# Edits to a minibinder against the head-tail adaptor protein

Target, the head-tail adaptor protein: MKIYPYLLKVKVSQNPTIDENGIPTYPSDPIEWQEIGVCRDEIAGAGQKISKVDGQIFECTATIYAPKDTPKIEAGTTLQVVDVEGNIRLEKQVIRFSRDYFHCRIFV

Starting minibinder: QNRATLRRIRRVARRRRMSRRQIYYALLFYAYLIREEGISEEAFFTDDLVNNFLDYFLLVLRALEEEEEDQ

In silico complex, binder last:
């Protein structure tokens, strides 16, 4: 039984490097994705709303469920849900991460 | 374990328009978690916590249905 059948990946931040003249150089390499665990995505019902940190109301498009011990993902982080065949089910920015009693919920 | 909790689960599940069959199995799953897994009753003290439980139950149910379809 697979409650969380998909992979959860997050985009790795690429930091600039400083050359011998003190000038920053930004990497042009492809975006790297880090696998952080397993999950299951579910499309949000129409009109589902969540609070942002600043009190604004935002409508999310999906909720991603992950095991309770999933590392916290900061708001604004780009994530992917990937099925076992490698297909990208969704790619979205995190609105909010919530650690609940039975699992984590990630609103995107 | 608590009759008040059973009533809360039924009420919240009906608000979500879960079917009678889904509600029946959700109540069995609640009893299983309390009896066999030792989950605290505090996981069910509020409607929000019961919604979290019902979300989890439906994930489990969906996983079981997918396993049957693969056979």
């Amino acid at each position: 039984m697979k409650i969380y059948p998909y992979l959860l990946k997050v985009k790795v931040s690429q930091n600039p490097t400083i050359d011998e003249n003190g000038i920053p150089t930004y990497p042009s390499d492809p975006i790297e994705w880090q696998e952080i665990g397993v999950c299951r995505d579910e499309i949000a019902g129409a009109g589902q709303k969540i609070s942002k940190v600043d009190g604004q109301i935002f409508e999310c498009t999906a909720t991603i469920y992950a095991p309770k011990d999933t590392p916290k993902i900061e708001a604004g982080t780009t994530l992917q849900v990937v099925d076992v065949e490698g297909n990208i089910r969704l790619e979205k920015q995190v609105i909010r991460f919530s650690r609940d009693y039975f699992h984590c919920r990630i609103f995107v | 374990q608590n009759r008040a909790t059973l009533r809360r689960i039924r009420r919240v599940a009906r608000r979500r328009r879960m079917s009678r069959r889904q509600i029946y199995y959700a109540l069995l799953f609640y009893a299983y978690l309390i009896r066999e897994e030792g989950i605290s009753e505090e996981a069910f003290f509020t409607d929000d916590l019961v919604n979290n439980f019902l979300d989890y139950f439906l994930l489990v149910l969906r996983a079981l249905e997918e396993e049957e379809e693969d056979q």

Every structure described here was modeled, and every verdict on binding is a prediction drawn from those models, not a measurement.

## Ala63 to Val

The first mutant changed Ala63 to Val in the binder's fourth helix, where the alanine rested against the target's Met1. The edit was predicted to be harmless but no improvement, and the starting sequence remained the working design.

Valine reached the target's Ile3 and Arg40 as well as Met1, and binder Asp55 gained a salt bridge to target Arg105. However, binder Asn52 lost its hydrogen bonds to target Asp100 and His103, so gains and losses may have canceled.

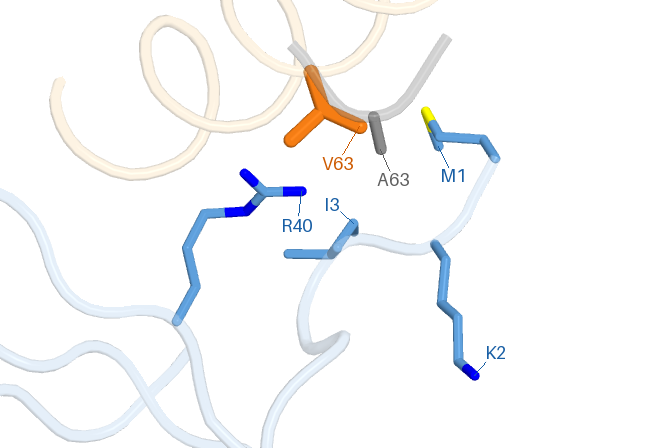
Ala63 to Val near target Met1, Lys2, Ile3 and Arg40, with the old side chain gray, the new one orange and target residues blue. Throughout, dashed lines are the polar contacts of just the one model drawn; the text counts only contacts that most of the models share.

## Ile39 to Tyr and Arg62 to Tyr

Binder Ile39, in a loop, lay against the target's Phe102, while Arg62, in the fourth helix, only grazed target Arg40 and Glu42. Changing both to Tyr was predicted to be harmful, and the mutant was dropped.

No reliable bound arrangement emerged. A bulky ring might have crowded either site, but the two edits could not be separated.

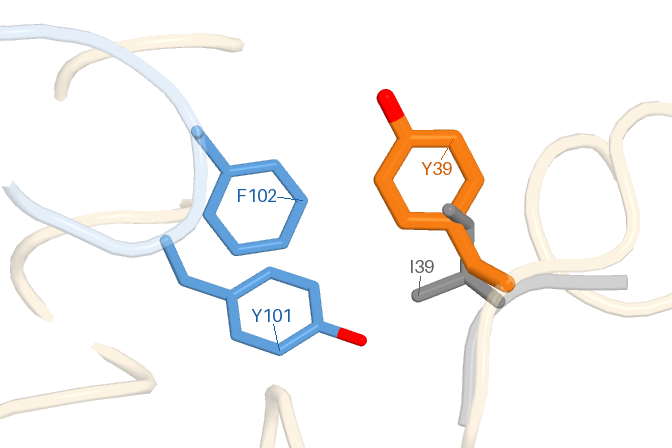
Ile39 to Tyr beside target Tyr101 and Phe102.

## Leu59 to Asn

Leu59, in the binder's fourth helix, leaned on the target's Arg40 and Tyr65. The edit to Asn was predicted to be advantageous, and this mutant became the working design.

Asparagine kept both partners. Elsewhere, binder Ala63 picked up target Lys2, and binder Asn52 lost a hydrogen bond to target Asp100. These shifts did not clearly explain the gain, and they gave no evidence that position 59 needed to be polar.

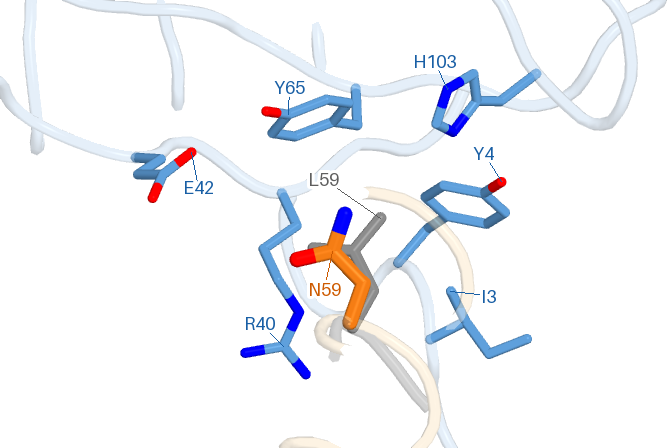
Leu59 to Asn among target Ile3, Tyr4, Arg40, Glu42, Tyr65 and His103.

## Glu42 to Gln and Glu66 to Arg

This mutant combined Glu42 to Gln in the binder's third helix with Glu66 to Arg in its fourth. The first glutamate had brushed target Tyr101, and the second had formed a salt bridge with target Arg40. Together the edits were predicted to be severely damaging, and neither was kept.

The complex could not be modeled with confidence. Placing a positive charge opposite Arg40 was a plausible cause, although the glutamine may have contributed.

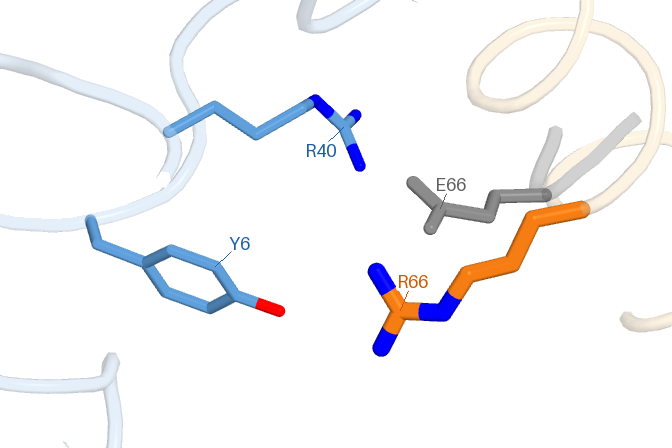
Glu66 to Arg near target Tyr6 and Arg40, with the mutant laid onto the earlier design's pose.

## Asn52 to Asp

Binder Asn52, in the fourth helix, sat against target Asp100 and made hydrogen bonds to His103 and the backbone of Tyr101. Replacing it with Asp was predicted to be very harmful, so the asparagine stayed.

Aspartate kept the bond to His103 and formed a salt bridge with target Arg105, but it lost the backbone bond and brought a negative charge close to Asp100. Repulsion probably outweighed the new ion pair. Aspartate also lacks the amide group that lets asparagine donate hydrogen bonds.

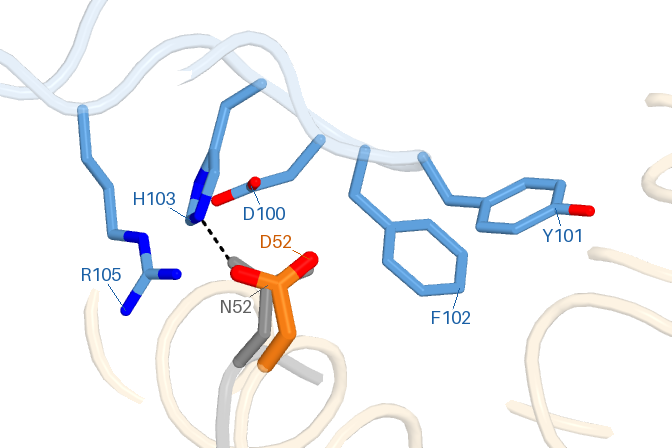
Asn52 to Asp beside target Asp100, Tyr101, Phe102, His103 and Arg105.

## Met18 to Leu and Leu64 to Ala

Met18 to Leu altered a binder loop residue with no lasting target contact, and Leu64 to Ala shortened a fourth-helix side chain that lay on target Met1. The pair was predicted to be helpful, and both edits entered the working design.

Leu18 stayed clear of the target, and Ala64 only skimmed Met1. Nothing in the contacts accounted for the gain, and neither edit could be credited alone, but a large side chain at position 64 appeared dispensable.

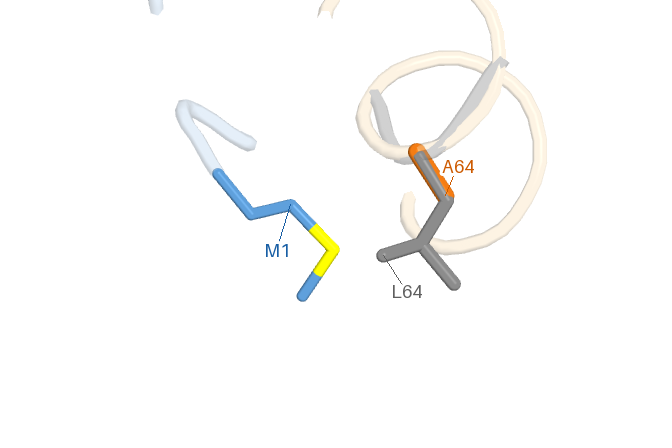
Leu64 to Ala beside target Met1.

## Asn52 to Asp and Asn59 to Val

In the working design, Asn52 now lay against target Asp100 and Arg105, with hydrogen bonds to His103, Arg105 and the Tyr101 backbone. Binder Asn59 touched target Arg40 and Tyr65. A mutant carrying Asn52 to Asp and Asn59 to Val was predicted to be damaging and was set aside.

Asp52 lost those hydrogen bonds and again faced the like charge of Asp100. Val59 retained only Tyr65, and binder Asp55 lost its hold on that tyrosine. The earlier result made the aspartate the likelier cause.

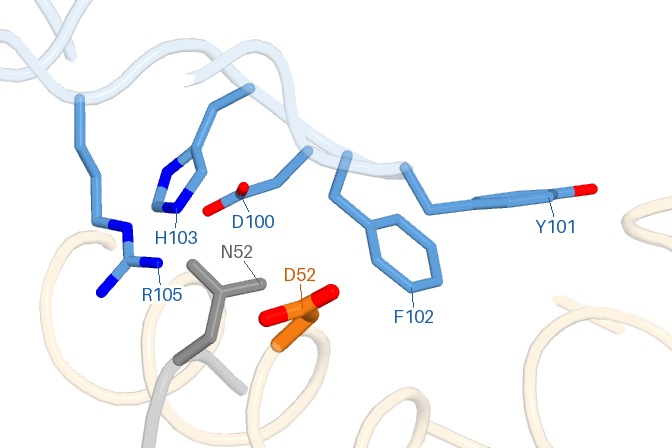
Asn52 to Asp, one of the paired edits, near target Asp100, His103 and Arg105.

## Glu68 to Ala

Glu68, near the end of the binder's fourth helix, had no persistent contact with the target. Changing it to Ala was predicted to be highly damaging, and the edit was rejected.

Alanine made no steady contact either. Binder Glu42 gained a hydrogen bond to target Tyr101, while binder Asn52 lost its bond to that residue's backbone. This exchange did not explain so large an effect.

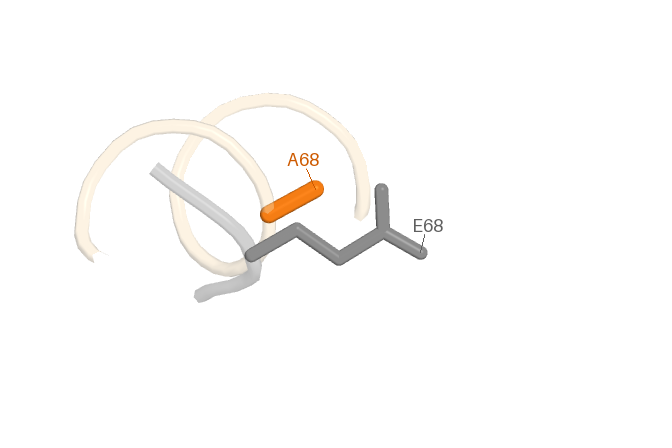
Glu68 to Ala, with no target residue close enough to be drawn.

## Asn52 to Asp, with Leu18 and Ala64 in place

Asn52 to Asp was next made alone in the current working design, where the amide bonded to target His103, Arg105 and the Tyr101 backbone. It was predicted to be harmful and was not retained.

Asp52 bonded to His103 and paired with Arg105, yet it lost the backbone bond and remained close to target Asp100. The recurring pattern suggested that this site preferred a neutral side chain even with a positive partner available.

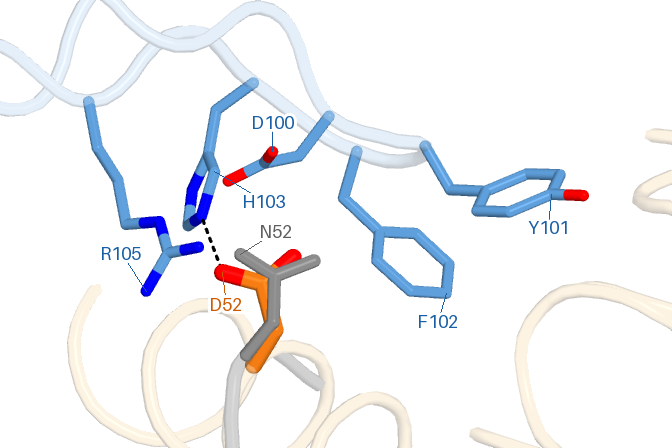
Asn52 to Asp among target Asp100, Tyr101, Phe102, His103 and Arg105.

## Thr5 to Ser and Ile34 to Leu

Thr5 to Ser, in the binder's first helix, was combined with Ile34 to Leu, in its second. Neither original residue touched the target consistently. The mutant was predicted to be very harmful, and the working design stood.

It yielded no trustworthy bound structure. Both edits were chemically conservative, so a disturbance of the binder's own packing could only be conjectured.

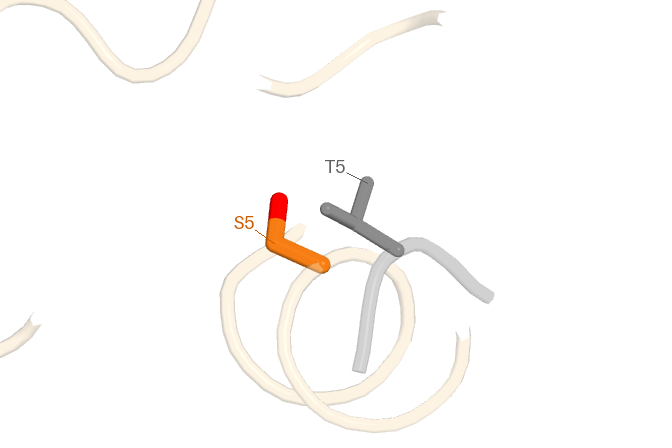
Thr5 to Ser, with no target residue near enough to appear.

## Leu49 to Gly

Leu49, in the binder's fourth helix, rested on target Tyr101. Its replacement by Gly was predicted to be strongly damaging, and the mutant was discarded.

Glycine lost Tyr101 and hardly reached target Phe102. Binder Asn52 gained contacts with target Asp100 and Phe102, while binder Tyr56 came away from target His103. Lost packing or a more flexible helix may have been costly in this particular sequence.

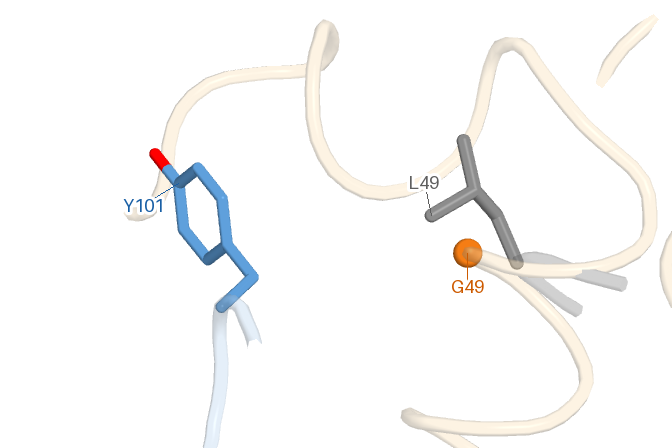
Leu49 to Gly beside target Tyr101.

## Ser40 to Pro and Leu49 to Gly

This mutant joined Ser40 to Pro, at a binder loop position without steady target contact, to Leu49 to Gly, which removed the leucine lying on target Tyr101. The combination was predicted to be harmful, though less so than Gly49 alone, and it was not adopted.

Pro40 settled against Tyr101, perhaps partly replacing the leucine. Binder Asn52 gained a hydrogen bond to target Asp100 but lost those to His103 and the Tyr101 backbone.

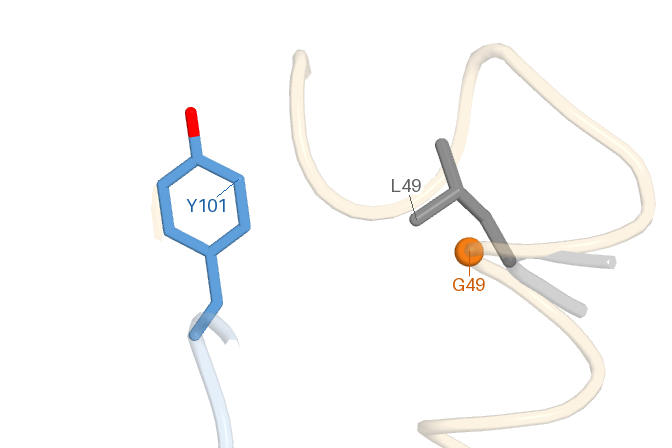
Leu49 to Gly, one of the paired edits, near target Tyr101.

## Ser40 to Pro

Ser40 to Pro was then made by itself, replacing a loop serine that had no regular target partner. It was predicted to be damaging, so Ser40 remained.

Proline again met target Tyr101, but binder Asn52 traded its bond to the Tyr101 backbone for one to target Asp100. The rigid ring may have altered how the loop sat, and its added contact brought no net benefit.

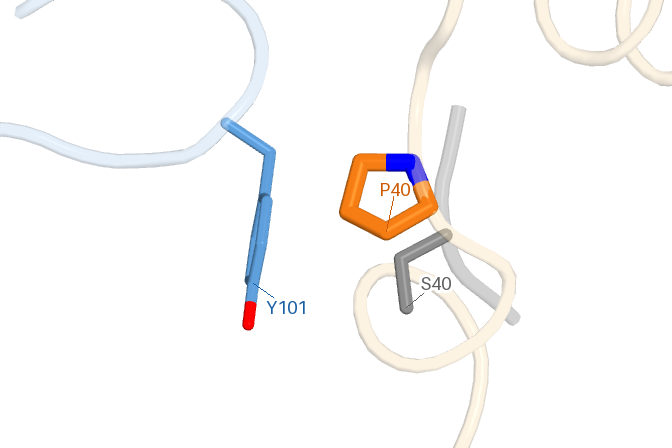
Ser40 to Pro beside target Tyr101.

## Leu49 to Gly and Asn59 to Val

Leu49 to Gly was now paired with Asn59 to Val. The binder's leucine had touched target Tyr101, and its asparagine had touched target Arg40 and Tyr65. This mutant was predicted to be advantageous and became the working design.

Gly49 only grazed target Phe102, and Val59 kept Tyr65 alone. Binder Glu42 gained a hydrogen bond to Tyr101, while binder Asn52 moved against Phe102 and gave up its bonds to His103 and the Tyr101 backbone. The contacts offered no clear explanation. The effect of Gly49 evidently depended on its context, and Val59 was never tested alone.

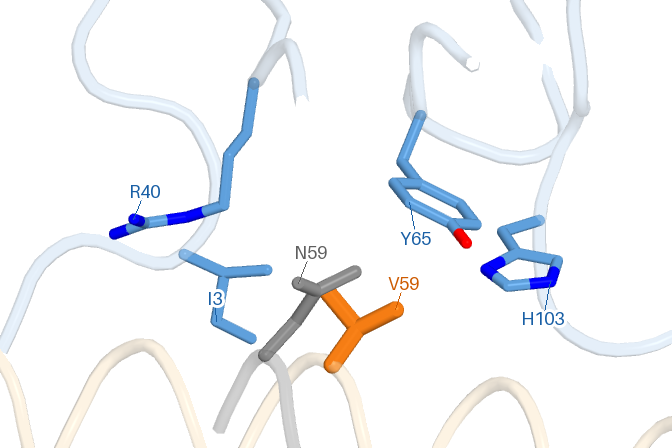
Asn59 to Val near target Ile3, Arg40, Tyr65 and His103.

## Ser40 to Met

Binder Ser40 now lightly touched target Tyr101 from its loop. The edit to Met was predicted to be harmful and was left out.

Methionine found no stable partner on the target. As with proline, a more hydrophobic residue fared worse, which hinted that the loop was better served by small, polar serine.

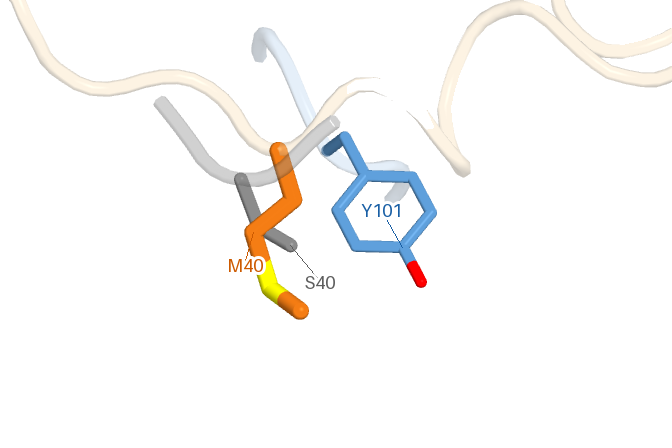
Ser40 to Met near target Tyr101.

## Ala64 to Glu

Ala64 to Glu introduced a charge in the binder's fourth helix, where alanine had only skimmed target Met1. The edit was predicted to be tolerated, without benefit, and Ala64 was kept.

Glutamate also made only glancing contact with Met1, and binder Val60 and Ala63 both lost touch with that residue. Packing on the target's first residue therefore seemed to matter little.

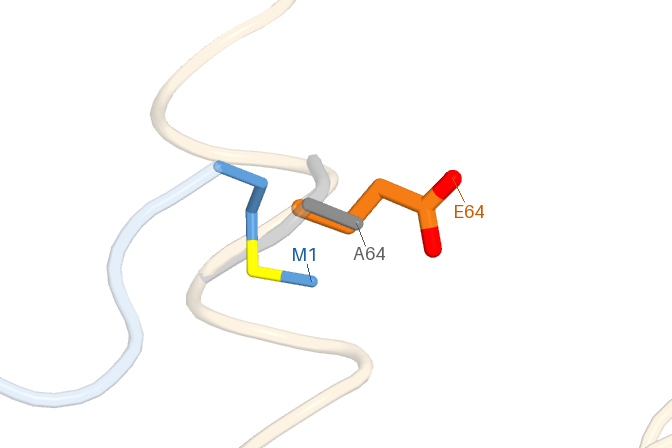
Ala64 to Glu beside target Met1.

## Val59 to Phe

Binder Val59 lay against only Tyr65 of the target. Changing it to Phe was predicted to be helpful, and the mutant became the working design.

The ring spanned target Ile3, Tyr4, Arg40 and Tyr65. Binder Arg62 gained a hydrogen bond to Tyr65, and binder Ala63 and Glu67 engaged Arg40, the latter through a salt bridge. Binder Val60 and Ala63 left target Met1. A broad aromatic face probably covered this patch more fully than the smaller side chains had.

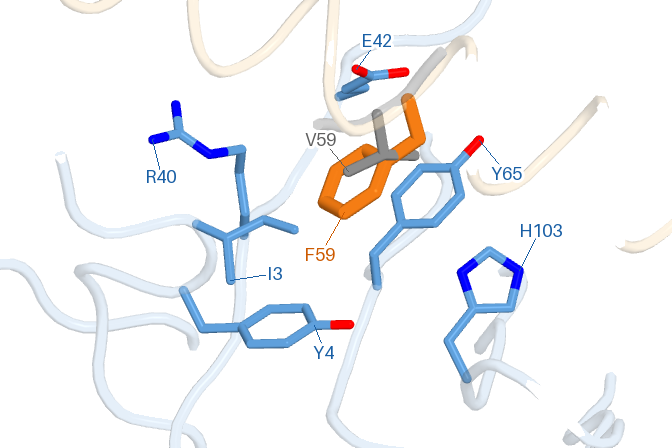
Val59 to Phe among target Ile3, Tyr4, Arg40, Glu42, Tyr65 and His103.

## Arg62 to Gln

Arg62, in the binder's fourth helix, now formed a salt bridge with the target's Glu42 and a hydrogen bond with its Tyr65. The edit to Gln was predicted to be damaging, and the arginine was retained.

Glutamine made neither interaction and scarcely reached Glu42. Being shorter and uncharged, it probably could not serve both partners.

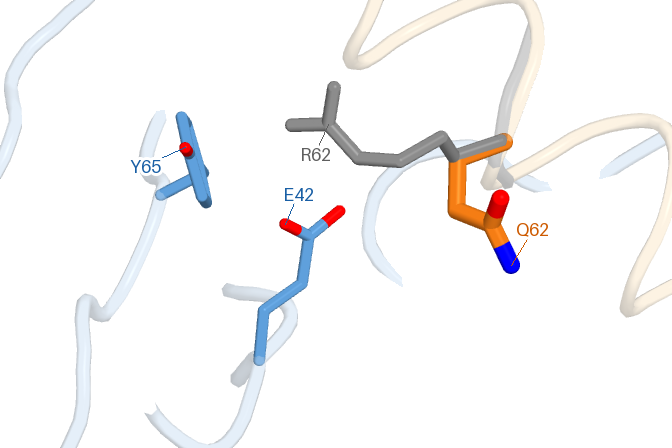
Arg62 to Gln beside target Glu42 and Tyr65.

## What the predictions favored for this target

The best design was the Phe59 mutant, predicted to bind far better than the start and modeled with a confident interface. Its net edits were Met18 to Leu, Leu49 to Gly, Leu59 to Phe and Leu64 to Ala.

Final sequence: QNRATLRRIRRVARRRRLSRRQIYYALLFYAYLIREEGISEEAFFTDDGVNNFLDYFLFVLRAAEEEEEDQ

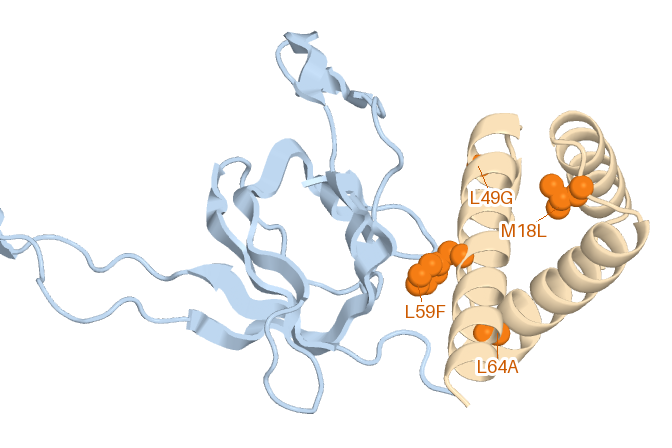
The whole final complex, with the target pale blue, the binder pale orange and side chains that differ from the start shown as orange spheres.

The predictions favored a binder that engaged two regions of the target. At the first, target Phe102 was surrounded by the hydrophobic binder residues Leu33, Ala43, Phe44, Phe53 and Tyr56, none of which was varied. Beside them, neutral Asn52 lay against target Asp100 and hydrogen-bonded to Arg105, which also paired with binder Asp55.

At the second, the models favored an aromatic ring at binder position 59, covering target Ile3, Tyr4, Arg40 and Tyr65. Complementary charges lay around it, with binder Arg62 facing target Glu42 and binder Glu66 and Glu67 facing target Arg40. Position 64 needed no bulky side chain.

The predictions disfavored a negative charge at binder position 52, loss of the arginine at 62, Pro or Met at 40 and, less certainly, a positive charge at 66. Gly49 was favored only together with an edit at 59. Residues away from the interface, such as Glu68, could not be assumed free to change.